Nanobody design against an autophagy-related protein from Petrolisthes

Target sequence: MVRKRDKWTFLDEYTVEERTGQAQRMRRHHPGCVPVVIARASRSRVGNMKELRVNVPGNMTLGQLHITLKDRLCLRPTDALIFLVGSSNTIVPPSSSLAYLYLQHSHIDLFLYLTYCEENALG

Starting nanobody, numbered sequentially along the chain: DVQLVESGGGVVQPGGSLRLSCVASGYIFGLYLNGWYRQAPGKEREKVAHISSLGYTLYADSAKGRFTISRDESKNTVYLQMNSLRPEDTAAYYCRADRESPSSSYWGQGTLVTVSS

This is the structural model for those sequences.
Amino acid sequence: MVRKRDKWTFLDEYTVEERTGQAQRMRRHHPGCVPVVIARASRSRVGNMKELRVNVPGNMTLGQLHITLKDRLCLRPTDALIFLVGSSNTIVPPSSSLAYLYLQHSHIDLFLYLTYCEENALG
Amino acid sequence: DVQLVESGGGVVQPGGSLRLSCVASGYIFGLYLNGWYRQAPGKEREKVAHISSLGYTLYADSAKGRFTISRDESKNTVYLQMNSLRPEDTAAYYCRADRESPSSSYWGQGTLVTVSS
């Protein structure tokens, strides 16, 4: 089983209150978006280790985010990503909207944490 | 270790109100009471309200404008005020708490809410 990301640089650098303040400022400045932290799974062979903190439109589906991230990472057409959502590393349907996932799985700090890895690595 | 106990459920007519409480006890250092979930018969558990470390809130569309989550840190308690209740709100309601280090999640035993004539 692919290991979830064990360590988030963002969690180490900031207190929960500081992270929550940042999330709320992002929400206020970009209504209709949700603040997301995205990083590669520790044992993934695709992507890079850089954590991304971004606002994502709430009406975007996870499948659409997959396409956008694949383009950003310059992945091959045969490479497929899966997302592990939240601290429980839940696998969810690609039709799920980011707004829905944000409500269901957001952290106490108001960020949604997403780990990605190659689909083949999940087994 | 950690116990979460919900209370305040019951039977109410449509349009009525209930206030749920969830009290945390035991080793609560670093513990965040963060939300309310519900599970209707035959359905998956869903989050209906979230409260962040600084008190910012999120609600499911089905709950917006009717439900209010709040927290009293001095009592280690999170509340869900439910107004304008509908038969569709009938479910077992659960509170949840999380700890960051080590990462862990805790659930209460649930309190039943029945909305019927």

All structures and binding outcomes here are computed predictions, not measurements.

1. The starting nanobody is the template, and this variant mutates its CDR2 loop: S to G at position 52 and S to E at position 53. S52 rests against target L110, while S53 touches target V16, hydrogen-bonds to T20 and pairs backbone to backbone with I108. With these mutations, the complex is predicted to form far less readily. No reliable pose emerges, and neither mutation can be blamed separately.

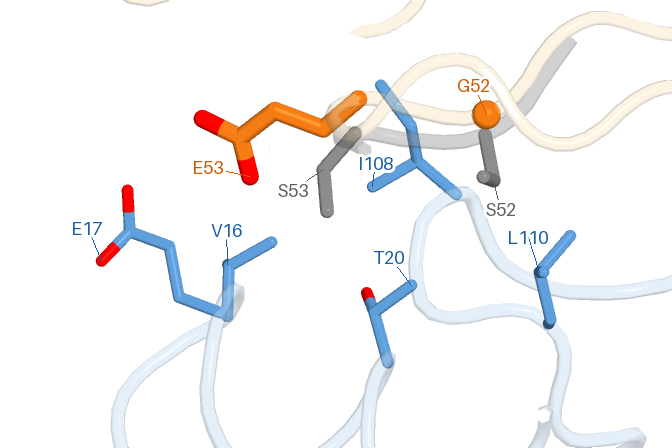
Binder S to G at position 52 and S to E at position 53, with old side chains gray, new ones orange, and target V16, T20, I108 and L110 blue. These views use one predicted model apiece and draw its polar contacts as dashes; the description keeps to bonds found in a majority of the models.

2. This variant combines Y to N at position 56 with S to W at position 103. Binder Y56, in CDR2, lies against target T20, Q24 and L110, whereas S103, in CDR3, has no lasting contact. Predicted binding strength shrinks sharply, and the binder's placement becomes uncertain. Losing the broad aromatic surface is a plausible cause, though the added tryptophan may also matter.

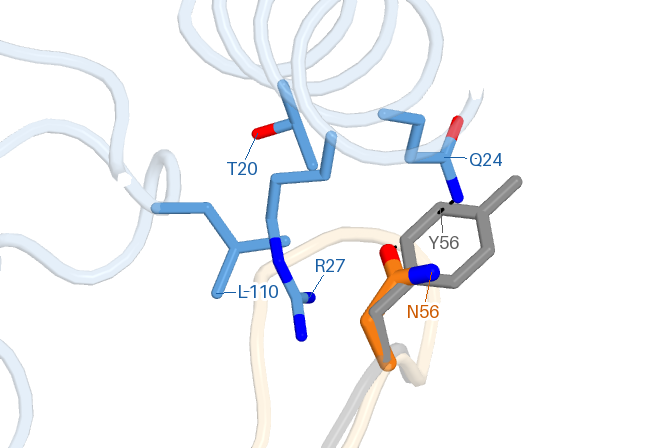
Binder Y to N at position 56, beside target T20, Q24, R27 and L110.

3. The mutations are S to T at position 53 and L to F at position 54. Binder S53 hydrogen-bonds to target T20 and I108, and its neighbor L54 leans on target E17 and T20. With this pair included, the binder is expected to underperform the template by a wide margin. It has no dependable pose. Both side chains grow, so either might crowd the target helix.

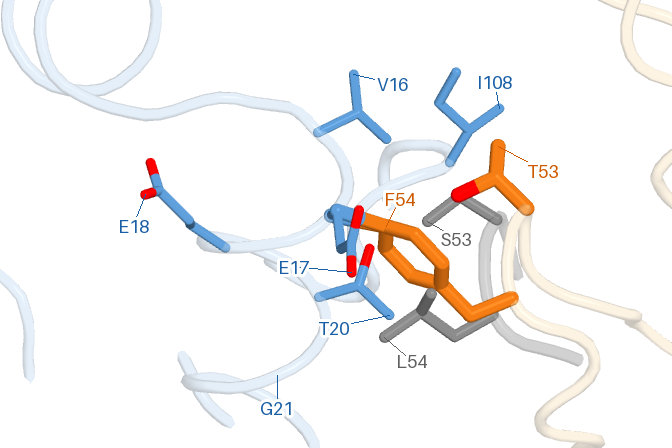
Binder S to T at position 53 and L to F at position 54, near target V16, E17, T20 and I108.

4. Here S to W at position 53 accompanies Y to H at position 56. The serine meets target V16, T20 and I108, and the tyrosine covers target T20, Q24 and L110. In simulations, the variant is predicted to bind far less favorably than the template. Its position is unresolved, perhaps because it adds bulk at a snug site while shrinking a useful ring nearby.

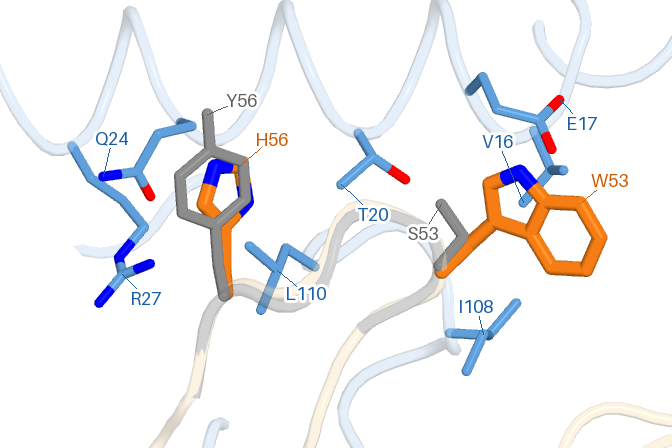
Binder S to W at position 53 and Y to H at position 56, overlaid on the template pose with target V16, T20, Q24 and L110.

5. A single CDR3 mutation changes E to V at position 100. The glutamate forms a salt bridge with target R19, and both touches and hydrogen-bonds to target H107. With valine, the complex is predicted to form much less readily. No trustworthy pose results. Valine's side chain offers neither charge nor hydrogen bonds, which suggests that this site needs polar interactions.

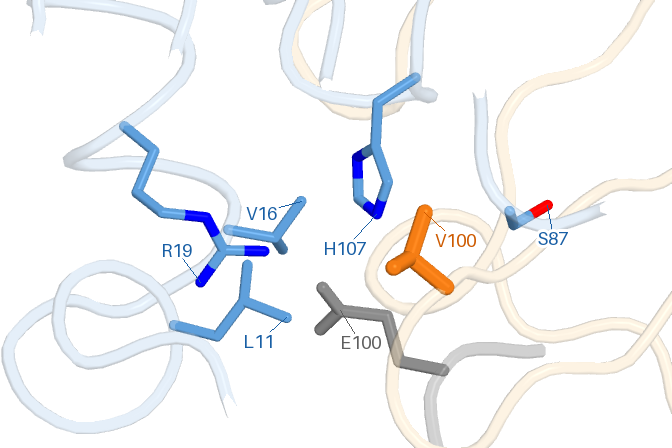
Binder E to V at position 100, overlaid on the template pose with target L11, V16, R19 and H107.

6. This variant pairs Y to Q at position 32 with S to W at position 53. Binder Y32, in CDR1, sits against target V16 and I108, both of which S53 also contacts. Computed binding strength falls steeply, leaving no clear arrangement of the complex. Glutamine probably covers these nonpolar residues poorly, but its effect cannot be separated from the tryptophan's.

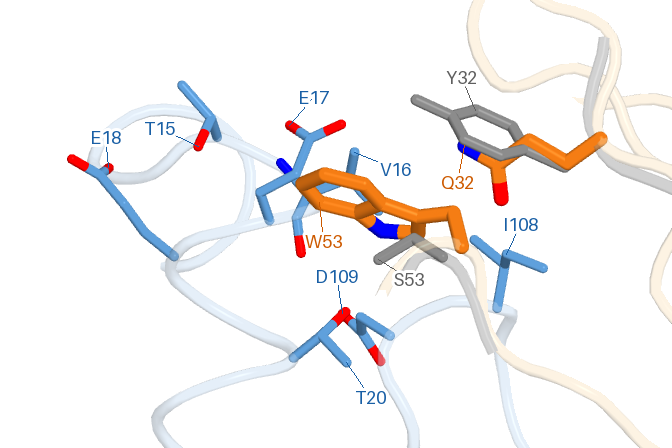
Binder Y to Q at position 32 and S to W at position 53, overlaid on the template pose with target V16, T20 and I108.

7. The mutation is S to I at position 52, where the serine rests on target L110. With isoleucine in place, the binder is expected to fall far short of the template. It cannot be placed with confidence. Although isoleucine suits a leucine partner chemically, its branched side chain may need more room than this site offers.

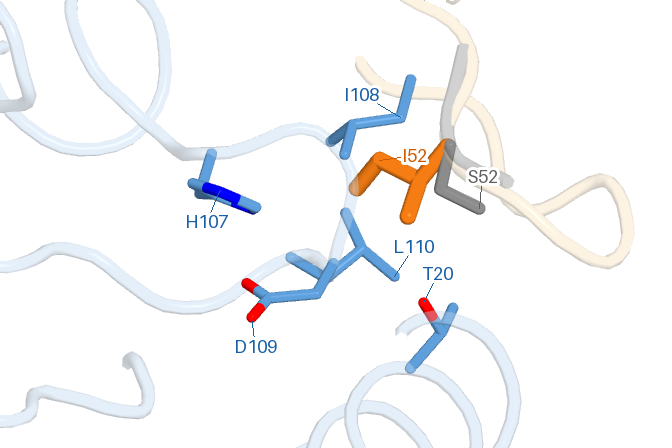
Binder S to I at position 52, overlaid on the template pose with target T20, I108 and L110.

8. Changing Y to F at position 59 removes the hydroxyl from a CDR2 residue that only grazes target L103. In the modelled complex, this variant binds about as favorably as the template, which is retained. F59 keeps the same marginal contact, so the hydroxyl appears dispensable. Elsewhere, binder H50 loses its hydrogen bond to the target H107 backbone without evident cost.

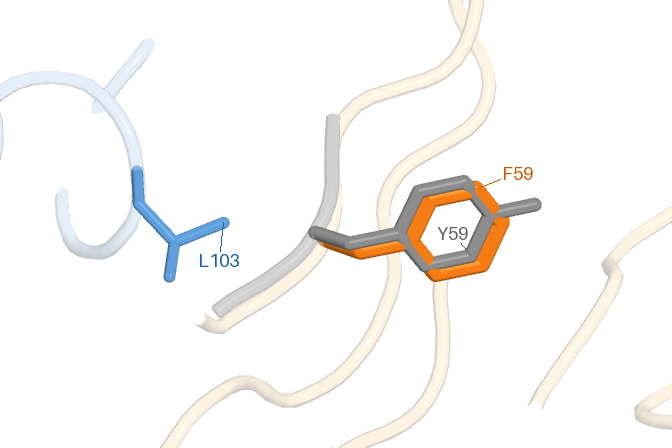
Binder Y to F at position 59, next to target L103.

9. This variant carries N to T at position 34 and H to Y at position 50. Binder N34, in CDR1, just brushes target I108, and H50, in CDR2, hydrogen-bonds to the target H107 backbone. After these mutations, the complex is predicted to form far less readily, with no well-defined pose. Variant 8 tolerates losing that hydrogen bond, so tyrosine's bulk or the threonine seems a likelier cause.

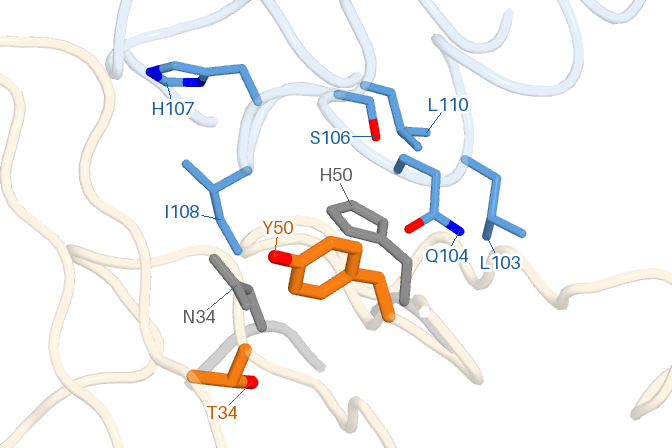
Binder N to T at position 34 and H to Y at position 50, overlaid on the template pose with target S106, H107 and I108.

10. Here S to G at position 52 joins Y to F at position 59. The serine contacts target L110, and the tyrosine scarcely reaches target L103. Modelled binding strength drops greatly, and the pose is unreliable. Since the phenylalanine alone is neutral, glycine is the probable cause, perhaps because it removes the contact with L110 and loosens CDR2.

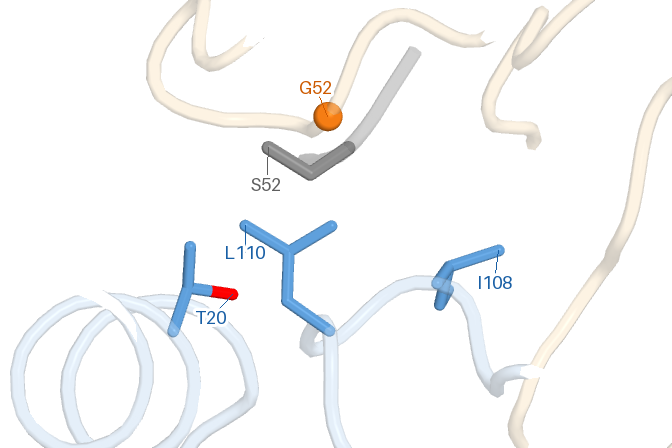
Binder S to G at position 52, among target T20, I108 and L110.

11. This variant has only S to W at position 53, replacing the serine that touches target V16 and hydrogen-bonds to T20 and I108. With tryptophan there, the binder is expected to trail the template badly. No credible pose appears, likely because the large ring fits poorly and removes the hydroxyl that T20 uses. This mutation alone could account for variants 4 and 6, leaving their other mutations unjudged.

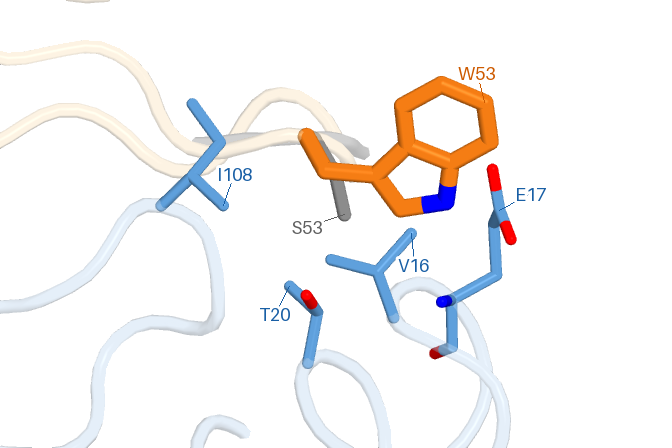
Binder S to W at position 53, overlaid on the template pose with target V16, E17, T20 and I108.

12. The mutation is N to S at position 34, where the asparagine makes glancing contact with target I108. In simulations, the variant is predicted to bind more favorably than the template, which it replaces. S34 touches I108 just as lightly, so the contacts do not explain the gain. A smaller side chain may let neighboring binder residues settle better.

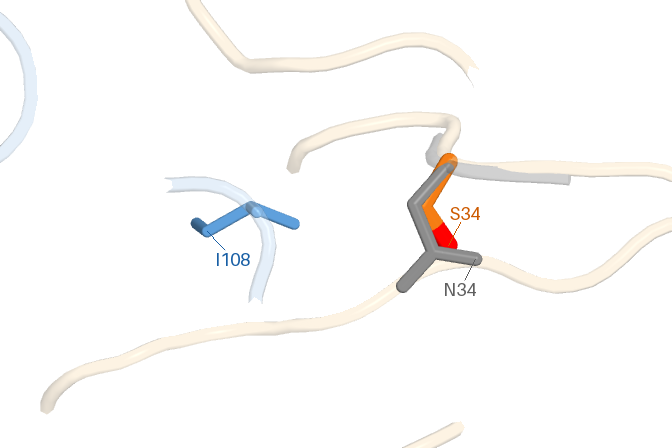
Binder N to S at position 34, beside target I108.

13. On the S34 template come L to V at position 31 and E to R at position 100. Binder L31, in CDR1, has no persistent contact, while E100 forms a salt bridge with target R19. With both mutations, the complex is predicted to form more readily, and this variant becomes the template. V31 still makes no stable contact. R100 forms a salt bridge with target D12, lies along target L11 and hydrogen-bonds to its backbone, and uses its own backbone to bond to target H107. Binder Y37 and K47 gain hydrogen bonds to the backbones of target Q104 and S106, respectively, and binder H50 now touches S106. Arginine's reach and charge plausibly drive the gain, though this pair does not isolate them.

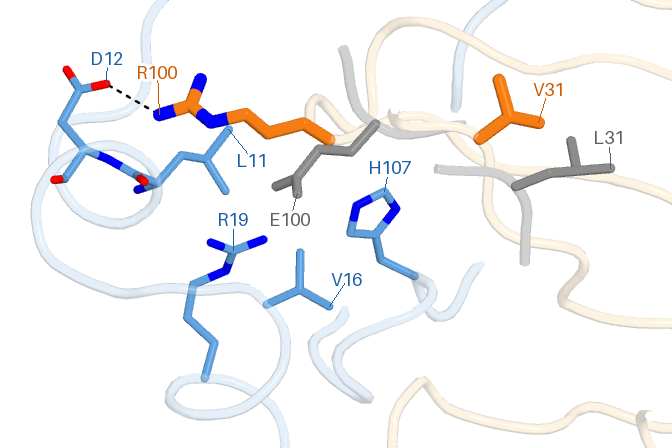
Binder L to V at position 31 and E to R at position 100, with target L11, D12, R19 and H107.

14. This variant changes S to E at position 103. In the current template, the serine hydrogen-bonds through its backbone to target K4 and also bonds to the backbone of target R5. Predicted binding strength persists at about the same level, and the template is kept. E103 instead rests on target W8 and hydrogen-bonds to it, apparently an even trade.

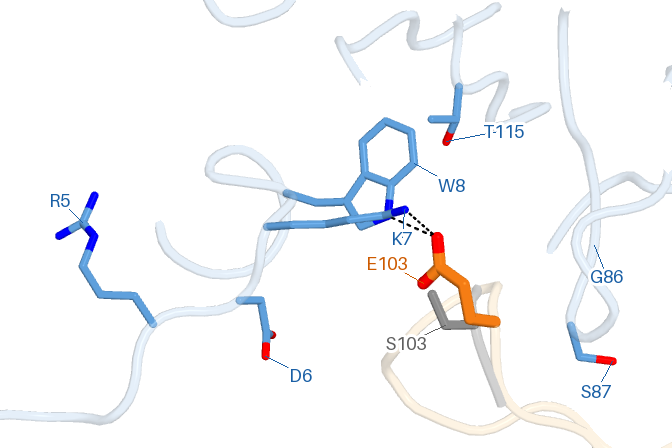
Binder S to E at position 103, near target R5, D6, K7 and W8.

15. The mutation is L to M at position 54, where the leucine lies against target E17 and T20. As long as methionine is included, the binder is expected to underperform the template, so leucine stays. M54 touches the same residues, but binder D98 no longer packs against target I108. The more flexible methionine may hold the binder less firmly against the helix.

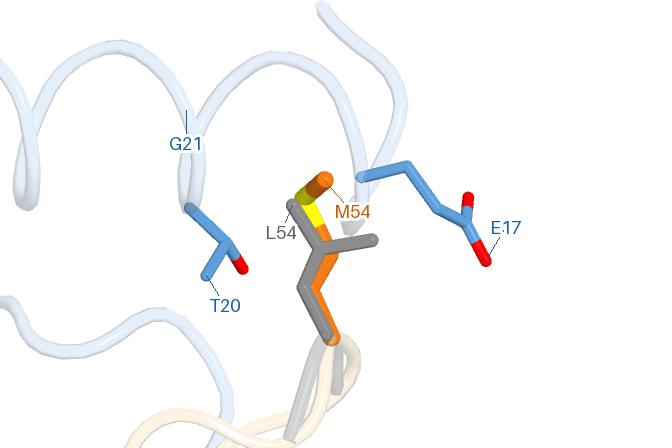
Binder L to M at position 54, against target E17, T20 and G21.

16. This variant changes R to E at position 100, keeping V31 and S34. The arginine engages target L11, D12 and H107. In simulations, the variant is predicted to bind less favorably than the template. E100 regains the salt bridge with target R19, touches V16 and keeps the backbone bond to H107. However, binder K47 and H50 lose their contacts with target S106, and binder D98 loses its hydrogen bond to the target I108 backbone. This comparison isolates an advantage for arginine, which may help seat the wider interface.

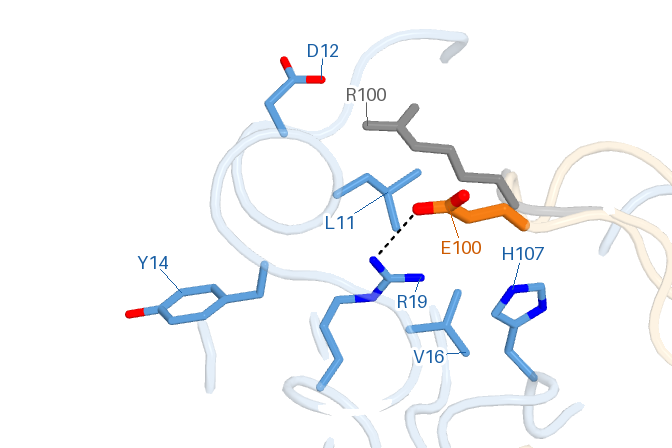
Binder R to E at position 100, among target L11, D12, V16, R19 and H107.

The best design is variant 13, carrying L to V at position 31, N to S at position 34 and E to R at position 100. It is predicted to bind far better than the starting nanobody, with a confidently modelled interface.

Final sequence: DVQLVESGGGVVQPGGSLRLSCVASGYIFGVYLSGWYRQAPGKEREKVAHISSLGYTLYADSAKGRFTISRDESKNTVYLQMNSLRPEDTAAYYCRADRRSPSSSYWGQGTLVTVSS

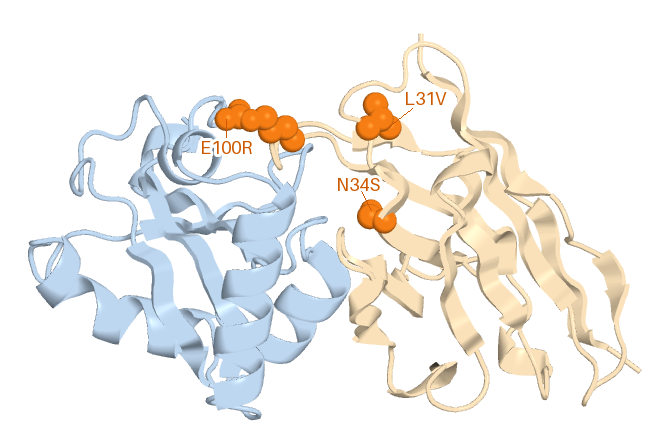
The whole final complex, with the target pale blue, the binder pale orange and side chains that differ from the start as orange spheres.

The predictions favor a binder that covers the target helix from V16 to Q24 and the stretch from Y102 to L110. Binder Y32, L54, Y56 and L58 supply aromatic and aliphatic packing, with leucine preferred over methionine at position 54. Binder Y37, K47, H50 and D98 hydrogen-bond to the target backbone between Q104 and I108, and binder P102 rests on target W8, H107 and Y113. Apart from L54, these roles rest on modelled contacts rather than single mutations.

Small polar side chains are favored at binder positions 34, 52 and 53, where serine is the best residue tried. Position 100 favors a long, charged side chain: arginine reaching target D12 does best, glutamate reaching target R19 is workable, and valine fares very poorly. Phenylalanine at 59 and glutamate at 103 are tolerated, while V31 has no demonstrated benefit of its own. The predictions argue most strongly against glycine or isoleucine at 52, tryptophan at 53 and valine at 100, and they suggest caution in replacing H50 or Y56.